Biochemist: The target is a short-chain dehydrogenase/reductase (SDR) from Cyanophyceae.

Target sequence: MNNKVAVVVGATWGIGAAVARKLAQTGTKLVLVARNSTQLQTLAKELETTEVLPVSTDITDPQQVDSLIQKTSDYLGQIDILINAAGAGILKQWNKMEINIQPESHLFF

Starting nanobody: EVQLVESGGGVVQPGGSLRLSCVASRIDISDTLMAWYRQTPGNQRDWLATIYTDGDANYADSVKGRFTVSRDNAKNTVYLQMNSLRPEDTALYYCRDLWEGYWGQGTLVTVSS

In silico complex, binder last:
Amino acid sequence: MNNKVAVVVGATWGIGAAVARKLAQTGTKLVLVARNSTQLQTLAKELETTEVLPVSTDITDPQQVDSLIQKTSDYLGQIDILINAAGAGILKQWNKMEINIQPESHLFF
Amino acid sequence: EVQLVESGGGVVQPGGSLRLSCVASRIDISDTLMAWYRQTPGNQRDWLATIYTDGDANYADSVKGRFTVSRDNAKNTVYLQMNSLRPEDTALYYCRDLWEGYWGQGTLVTVSS
């Protein structure tokens, strides 16, 4: 039985937050990504029994995205699910994170 | 560089209590999330608890109600109070800084008659 890990970008509001809550119900480990650390911690606390890694990241900053990729890779070596609720303008930065992701696991909003 | 040092492990009878400490150096824990994990031989590390910057915490189901995580930012230290210990709690216990991802070296807890 694999423990799945999902990265949810744009996690603190709207569809991103809703997807994070649903994934937590399945026993999925979460990496929650948004700029606002306080909002991330608030969401993480709501997911009471789930292992959640909130990572405050400005996804328009390539160095911060590189750090996010490294931190997420240290967790698993591989990401099972990537949810991008932050928009298409960041796709270049996410290519590094997607190297080991199955193509069918990408959900874009 | 950054160093996390766990202590307080030992041998305890079932039903007993232990308090683990994690002292951090070269990182200020007041602005970061800290977590506790444990590992039994041949298994991956299991998440136990996360303590947030404001002192609130989440717990895995297996320890909720028995374990309490706390922080003392003035001492740059995180604690894990473990009550009602069971033989299944026997493991190597680690703290982790979730900001940079550093691990401590672990402290062994043995729960046996």
């Amino acid at each position: 039985m694999n423990n799945k890990v999902a990265v949810v970008v744009g996690a603190t509001w709207g569809i991103g937050a809703a997807v994070a809550r649903k994934l937590a119900q399945t026993g999925t480990k979460l990496v929650l990504v948004a700029r606002n650390s306080t909002q991330l911690q608030t969401l993480a606390k709501e997911l009471e029994t789930t292992e959640v890694l909130p990572v405050s990241t400005d996804i328009t900053d390539p160095q911060q995205v590189d750090s996010l990729i490294q931190k997420t890779s240290d967790y698993l070596g591989q990401i099972d699910i990537l949810i991008n609720a932050a928009g298409a303008g960041i796709l270049k930065q996410w290519n590094k994170m997607e190297i080991n992701i199955q193509p069918e696991s990408h959900l874009f909003f | 560089e950054v160093q996390l040092v766990e202590s307080g492990g030992g041998v305890v009878q079932p039903g007993g209590s232990l308090r683990l400490s994690c002292v951090a150096s070269r990182i200020d824990i007041s602005d970061t999330l800290m977590a506790w994990y444990r590992q039994t031989p041949g298994n991956q590390r299991d998440w136990l608890a996360t303590i947030y910057t404001d002192g609130d915490a989440n717990y895995a189901d297996s320890v909720k109600g028995r374990f309490t995580v706390s922080r003392d930012n003035a001492k740059n230290t995180v604690y894990l109070q473990m009550n009602s210990l069971r033989p299944e709690d026997t493991a190597l216990y680690y703290c982790r800084d979730l900001w940079e991802g550093y691990w401590g070296q672990g402290t062994l807890v043995t729960v046996s008659s």

Structural biologist: All the structures and binding effects here are predicted by computation rather than measured in a laboratory.

Biochemist: Numbering sequentially along each chain, what does Y52F in the nanobody's CDR2 do?

Structural biologist: Predicted binding is essentially unchanged. Phenylalanine lies against the target's Gln41, Ala44 and Lys45 just as tyrosine does, so the hydroxyl seems dispensable on this helix. The starting design remains the baseline.

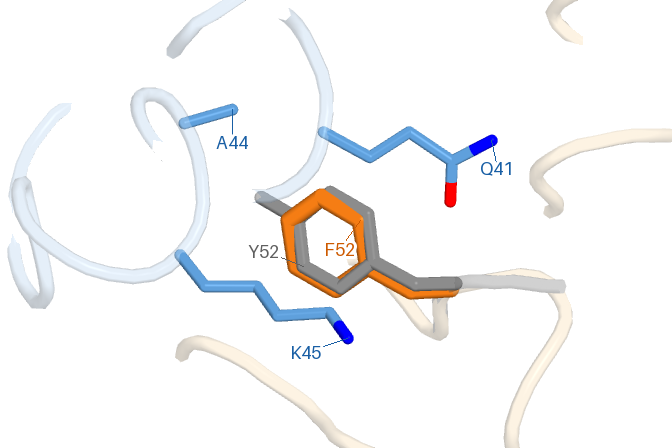
Y52F beside target Gln41, Ala44 and Lys45, with the old side chain gray, the new one orange and target residues blue. The close-ups each come from a single predicted structure, whose polar contacts are dashed; the text counts only contacts that most of the models share.

Biochemist: What about G101N in CDR3?

Structural biologist: This mutant outperforms the baseline in silico and replaces it. Glycine has no stable contact, whereas asparagine grazes the target's Asp74 and Tyr75. The binder's Trp99 also trades a backbone hydrogen bond to target Lys71 for a bond to the backbone of Pro54. With so little direct contact, the benefit may come from how the loop settles.

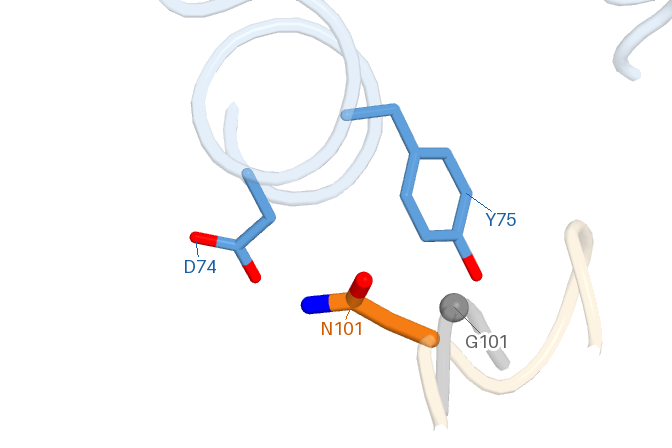
G101N with target Asp74 and Tyr75.

Biochemist: And W99D, in the same loop?

Structural biologist: Predicted binding stays about level. The bond to target Pro54 gives way to a backbone bond to Lys71, while the binder's Thr53 and Leu98 lose some packing. The large ring appears replaceable, but the baseline keeps it.

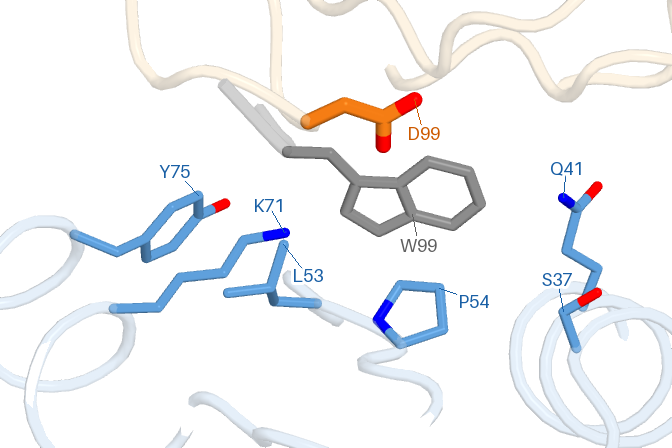
W99D among target residues including Pro54, Lys71 and Tyr75.

Biochemist: How does D56Y in CDR2 fare?

Structural biologist: It underperforms in silico. Aspartate both rests against target Lys45 and forms a salt bridge with it; tyrosine preserves only the packing. The binder's Thr53 also loses its hydrogen bonds and packing with target Gln41. Although Trp99 regains its bond to target Lys71, that apparently cannot offset the losses along the helix.

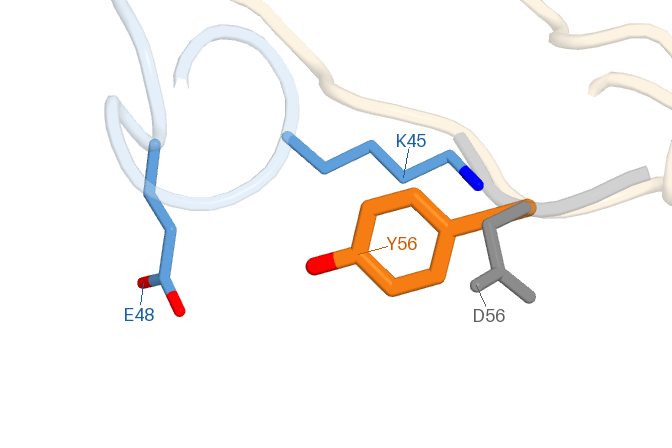
D56Y with target Lys45 and Glu48.

Biochemist: What happens with D54S/L98I, spanning CDR2 and CDR3?

Structural biologist: Predicted binding is sharply reduced. Serine gives up the salt bridge to target Lys45 and only brushes Gln41, and the binder's Asp56 and Tyr52 lose their hold on that lysine too. Isoleucine keeps leucine's contact with target Leu53 and adds Tyr75. The loosening around Lys45 may matter, but either substitution could be responsible.

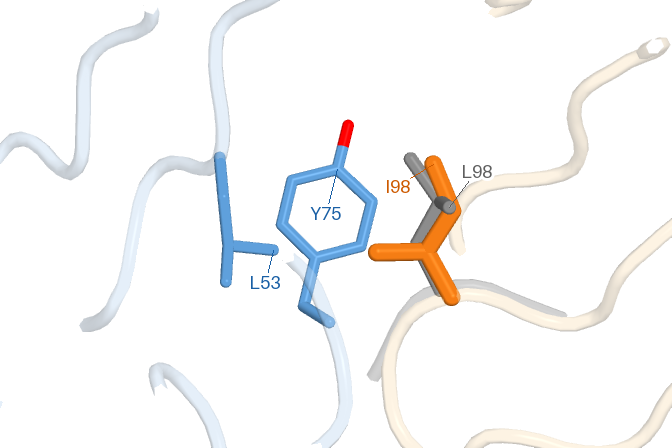
L98I with target Leu53 and Tyr75.

Biochemist: What of L33E/R96S, in CDR1 and CDR3?

Structural biologist: It underperforms badly in silico, and no reliable binding arrangement emerges. In the baseline, Leu33 lies against target Pro54 and Arg96 against Tyr75. Putting a charge beside the proline and shortening the arginine could each spoil that packing.

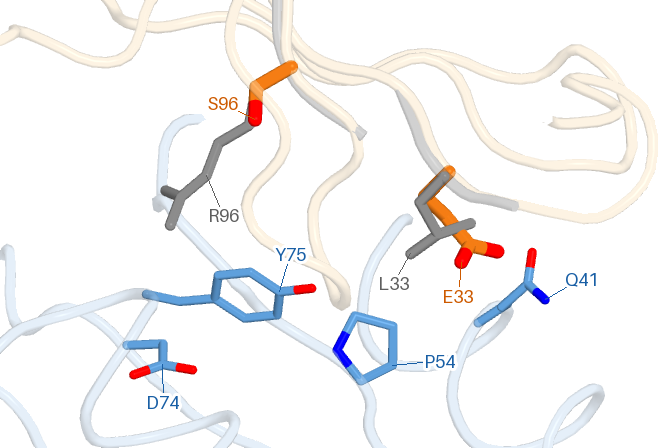
L33E/R96S laid onto the earlier pose, with target Gln41, Pro54, Asp74 and Tyr75.

Biochemist: And D97G/L98K, side by side in CDR3?

Structural biologist: Predicted binding is greatly reduced, with the nanobody's placement left uncertain. Asp97 has no lasting target contact, but glycine might make the loop more flexible. Lysine brings a charge to where Leu98 meets the target's nonpolar Leu53. Their effects cannot be separated here.

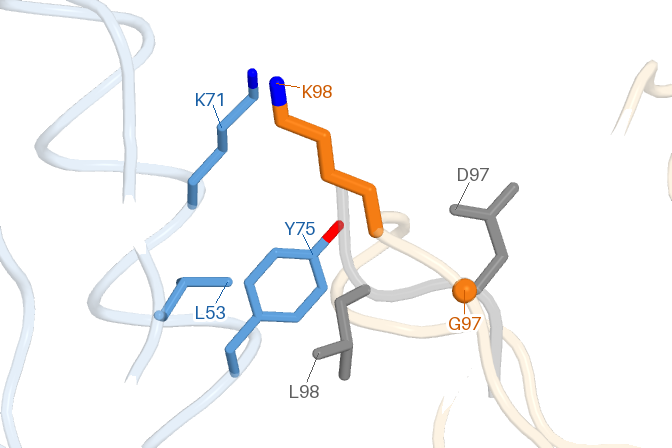
D97G/L98K laid onto the earlier pose, with target Leu53, Lys71 and Tyr75.

Biochemist: What does Y52V/D56V do to CDR2?

Structural biologist: The mutant heavily underperforms in silico and yields no trustworthy complex. It removes both the ring covering target Gln41, Ala44 and Lys45 and a carboxylate paired with Lys45. Short, neutral valines probably replace neither.

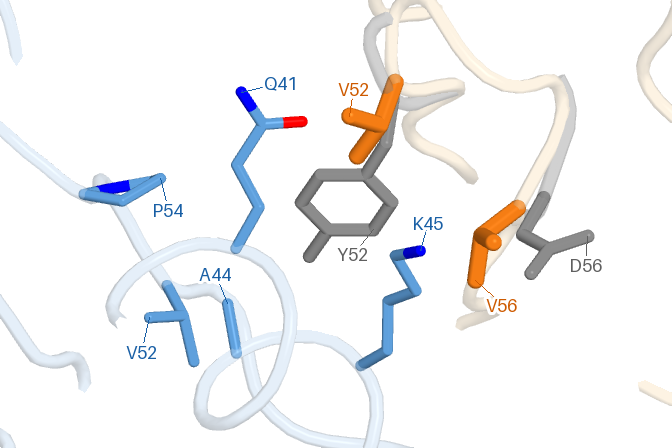
Y52V/D56V laid onto the earlier pose, near target Gln41, Ala44 and Lys45.

Biochemist: How about D54F?

Structural biologist: Predicted binding is about the same, and the baseline stays. The salt bridge to target Lys45 disappears, and phenylalanine makes only glancing contact with Gln41 and Thr42. That bridge therefore looks dispensable, and its loss alone is unlikely to explain D54S/L98I.

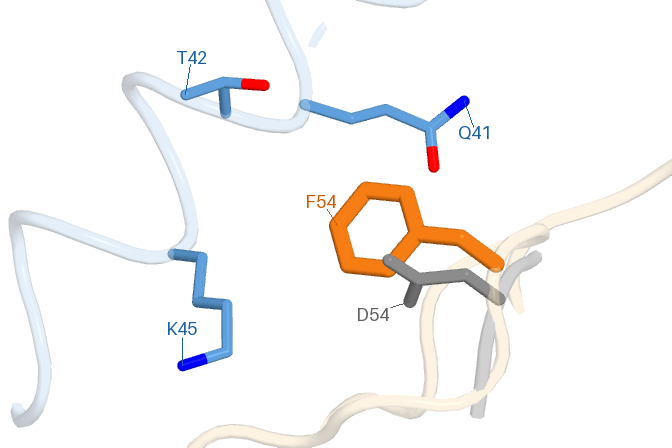
D54F with target Gln41, Thr42 and Lys45.

Biochemist: And D54E/L98I?

Structural biologist: Predicted binding is much reduced. Glutamate retains the charge but loses the bridge to target Lys45 and finds no steady partner, while isoleucine still meets target Leu53. Both mutants carrying L98I do poorly, which casts suspicion on isoleucine's branching close to the backbone, but it never appears alone.

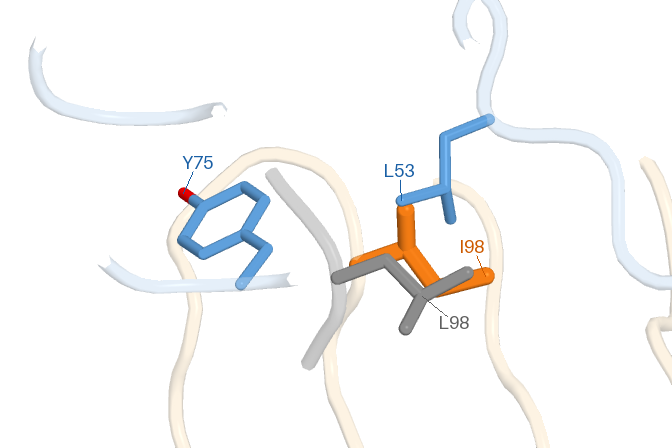
L98I with target Leu53 and Tyr75.

Biochemist: What comes of I29V/Y52F, in CDR1 and CDR2?

Structural biologist: It outperforms the baseline in silico, and both substitutions carry forward. Neither residue at position 29 touches the target consistently, and Phe52 covers target Gln41, Ala44 and Lys45 as before. Y52F alone is neutral on the starting design, hinting at a role for Val29 or the combination, but the contacts do not explain the gain.

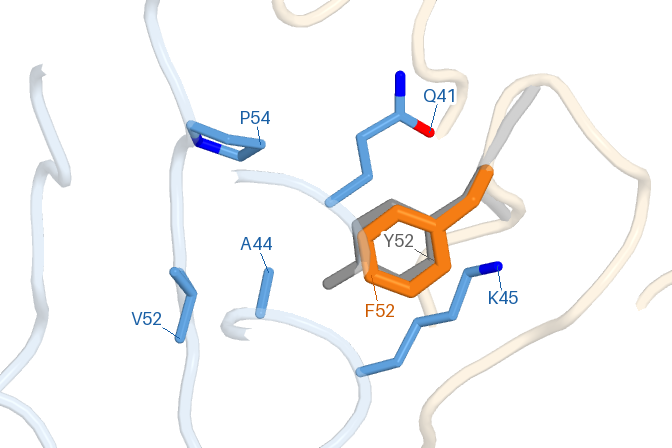
Y52F with target residues including Gln41, Ala44 and Lys45.

Biochemist: What about D54T?

Structural biologist: Predicted binding is severely reduced, and the model cannot place the nanobody with confidence. Threonine cannot form the salt bridge to target Lys45, but neither can the tolerated phenylalanine. Its branched shape might disturb CDR2, though that is conjecture.

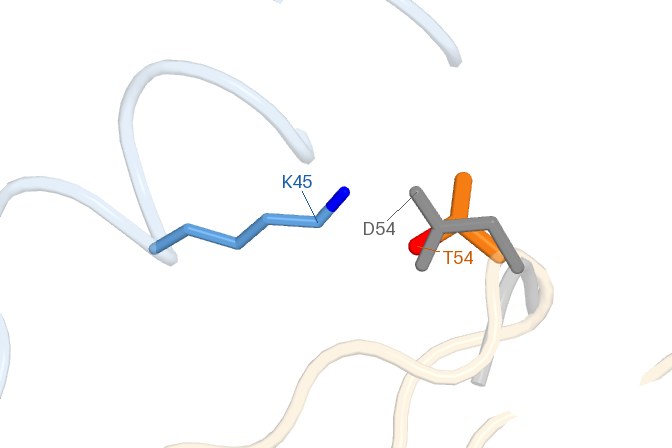
D54T laid onto the earlier pose, with target Lys45.

Biochemist: How does R96K/L98M in CDR3 compare?

Structural biologist: Predicted binding is improved, making this the new baseline. Where arginine leans on target Tyr75, lysine forms a salt bridge with Asp74, and methionine maintains the nonpolar contact with Leu53. The binder's Asn101 gains a hydrogen bond to target Ser73, and its framework Trp103 gains one to Asp74. This polar network plausibly accounts for the gain, though neither substitution can take sole credit.

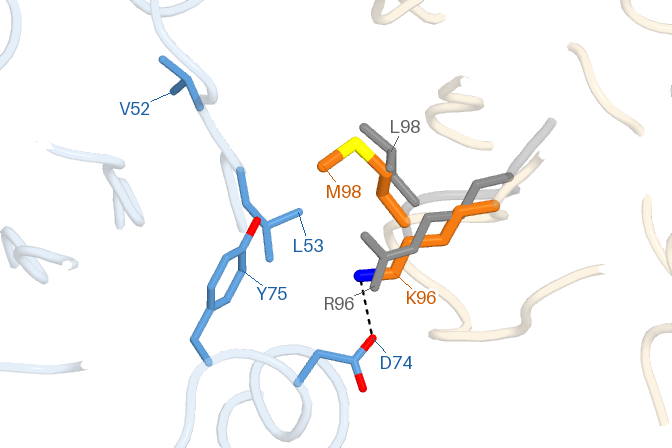
R96K/L98M with target Val52, Leu53, Asp74 and Tyr75.

Biochemist: And L33Y/N101D, in CDR1 and CDR3?

Structural biologist: It underperforms by a wide margin in silico. Tyrosine keeps the contact with target Pro54 and adds Gln41. Aspartate loses asparagine's hydrogen bonds to target Ser73 and the Gln70 backbone, and sits against the like-charged Asp74. The binder's Lys96 loses its salt bridge, and Met98 shifts from target Leu53 to Tyr75. Repulsion is a likely contributor, although the bulkier residue 33 may share the blame.

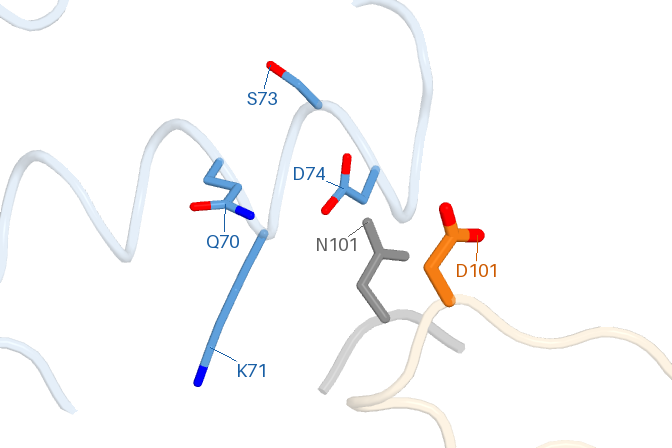
N101D with target Gln70, Lys71, Ser73 and Asp74.

Biochemist: What is the effect of T53S/D56G in CDR2?

Structural biologist: Predicted binding is reduced. Serine keeps threonine's hydrogen bonds to target Gln41 but not its packing, and glycine hardly reaches Lys45, giving up both packing and salt bridge. The binder's Asn58 also loses its bond to the Lys45 backbone, and Trp103 its bond to target Asp74. As with D56Y, a weaker grip on the Lys45 helix may be the cost.

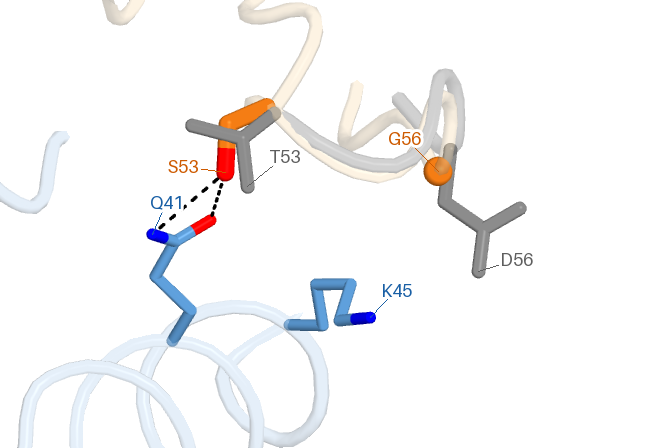
T53S/D56G with target Gln41 and Lys45.

Biochemist: What about K96Y/N101T in CDR3?

Structural biologist: This mutant underperforms in silico. Tyrosine exchanges the salt bridge with target Asp74 for packing on Tyr75. Threonine only skims Asp74, without asparagine's bonds to Gln70 and Ser73, and the binder's Trp103 loses its bond as well. Extra contact with Tyr75 seems a poor trade for that network.

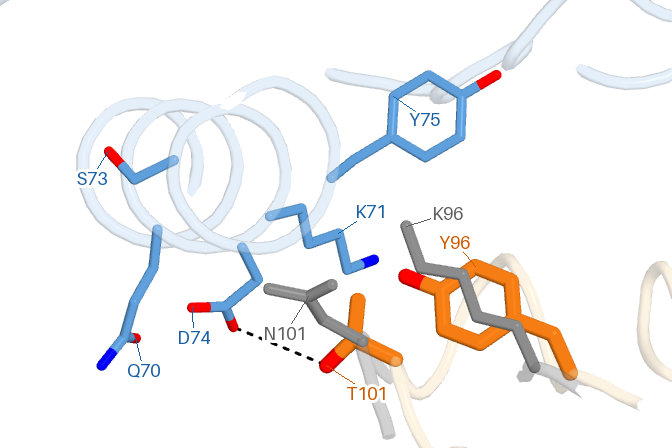
K96Y/N101T with target Gln70, Lys71, Ser73, Asp74 and Tyr75.

Biochemist: And F52W in CDR2?

Structural biologist: Predicted binding is strongly reduced. Tryptophan still meets target Ala44 and Lys45 but leaves Gln41 for Pro54. Elsewhere, the binder's Lys96, Asn101 and Trp103 lose their links to target Asp74 and Ser73. The larger ring may shift the whole nanobody enough to break them.

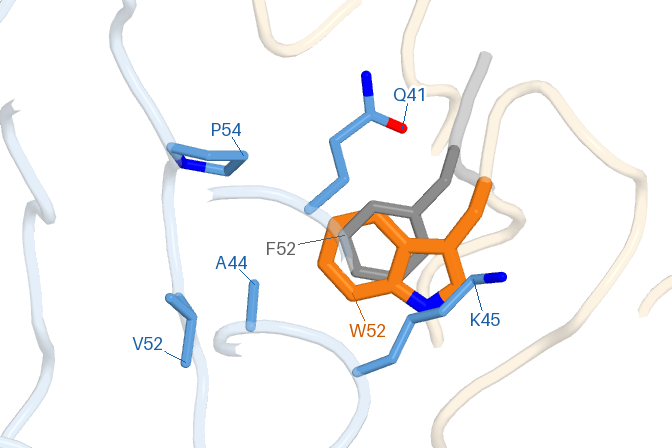
F52W with target Gln41, Ala44, Lys45, Val52 and Pro54.

Biochemist: How does D54Y/N101E fare, in CDR2 and CDR3?

Structural biologist: It greatly underperforms in silico, with no dependable pose. Tyrosine removes a bridge to target Lys45, and glutamate replaces the amide bonded to target Gln70 and Ser73. Since phenylalanine is tolerated at 54 on an earlier baseline, another acid near target Asp74 is the likelier problem, but neither substitution is isolated.

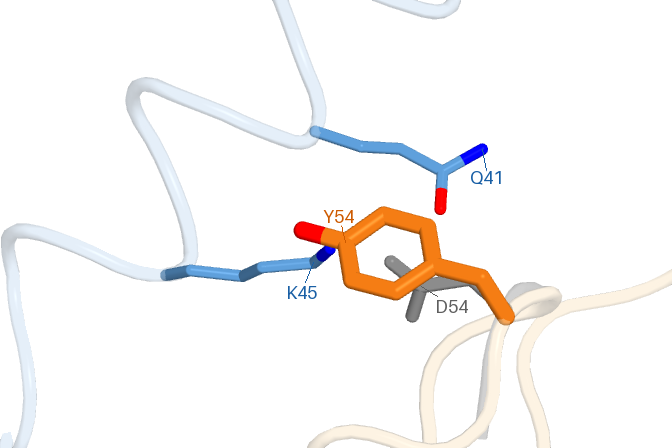
D54Y laid onto the earlier pose, with target Gln41 and Lys45.

Biochemist: What does M98E do in CDR3?

Structural biologist: Predicted binding is drastically reduced, and no convincing complex forms in the model. Methionine rests on target Leu53, a hydrocarbon side chain that offers a carboxylate no partner. Together with D97G/L98K, this suggests the position takes charge poorly.

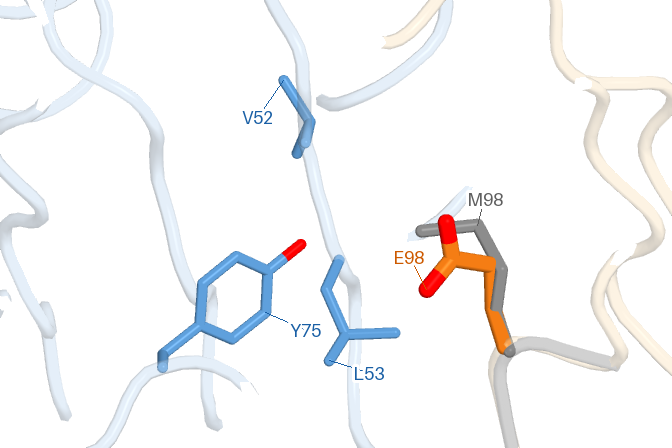
M98E laid onto the earlier pose, with target Val52, Leu53 and Tyr75.

Biochemist: Which design comes out best overall?

Structural biologist: The one carrying I29V/Y52F/R96K/L98M/G101N. It far outperforms the starting nanobody in silico, and its interface is predicted with confidence.

Final sequence: EVQLVESGGGVVQPGGSLRLSCVASRIDVSDTLMAWYRQTPGNQRDWLATIFTDGDANYADSVKGRFTVSRDNAKNTVYLQMNSLRPEDTALYYCKDMWENYWGQGTLVTVSS

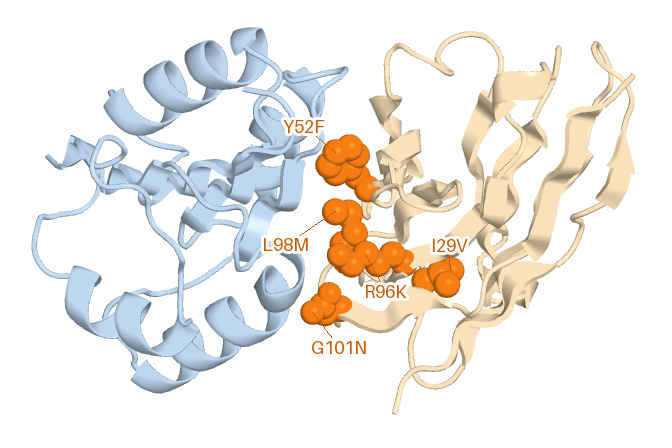
The final complex, with the target pale blue, the binder pale orange and side chains that differ from the start as orange spheres.

Biochemist: So what does this target want from a binder?

Structural biologist: On the target helix bearing Gln41, Ala44 and Lys45, the predictions favor a single aromatic ring at binder position 52, threonine at 53 to bond with Gln41, and aspartate at 56 to pair with Lys45. The binder's Asn58 bonds to that helix's backbone. Asp54 is safest kept, even though its salt bridge appears optional.

On the target strand, they favor nonpolar partners: Leu33 against Pro54, and methionine or leucine at 98 against Leu53. At the helix bearing Gln70, Ser73 and Asp74, they favor lysine at binder position 96 and neutral asparagine at 101, supported by Trp103. Position 99 seems more forgiving, and Val29 is retained without a clear role. The framework's Tyr37, Trp47, Asp61 and Lys64 engage the target loop from Glu48 to Glu51, but are never varied.

The predictions argue against tryptophan at 52, threonine at 54 and loss of the acid at 56. They also disfavor charge at 98 and acids at 101, beside the target's Asp74, though the evidence on 101 comes only from paired substitutions.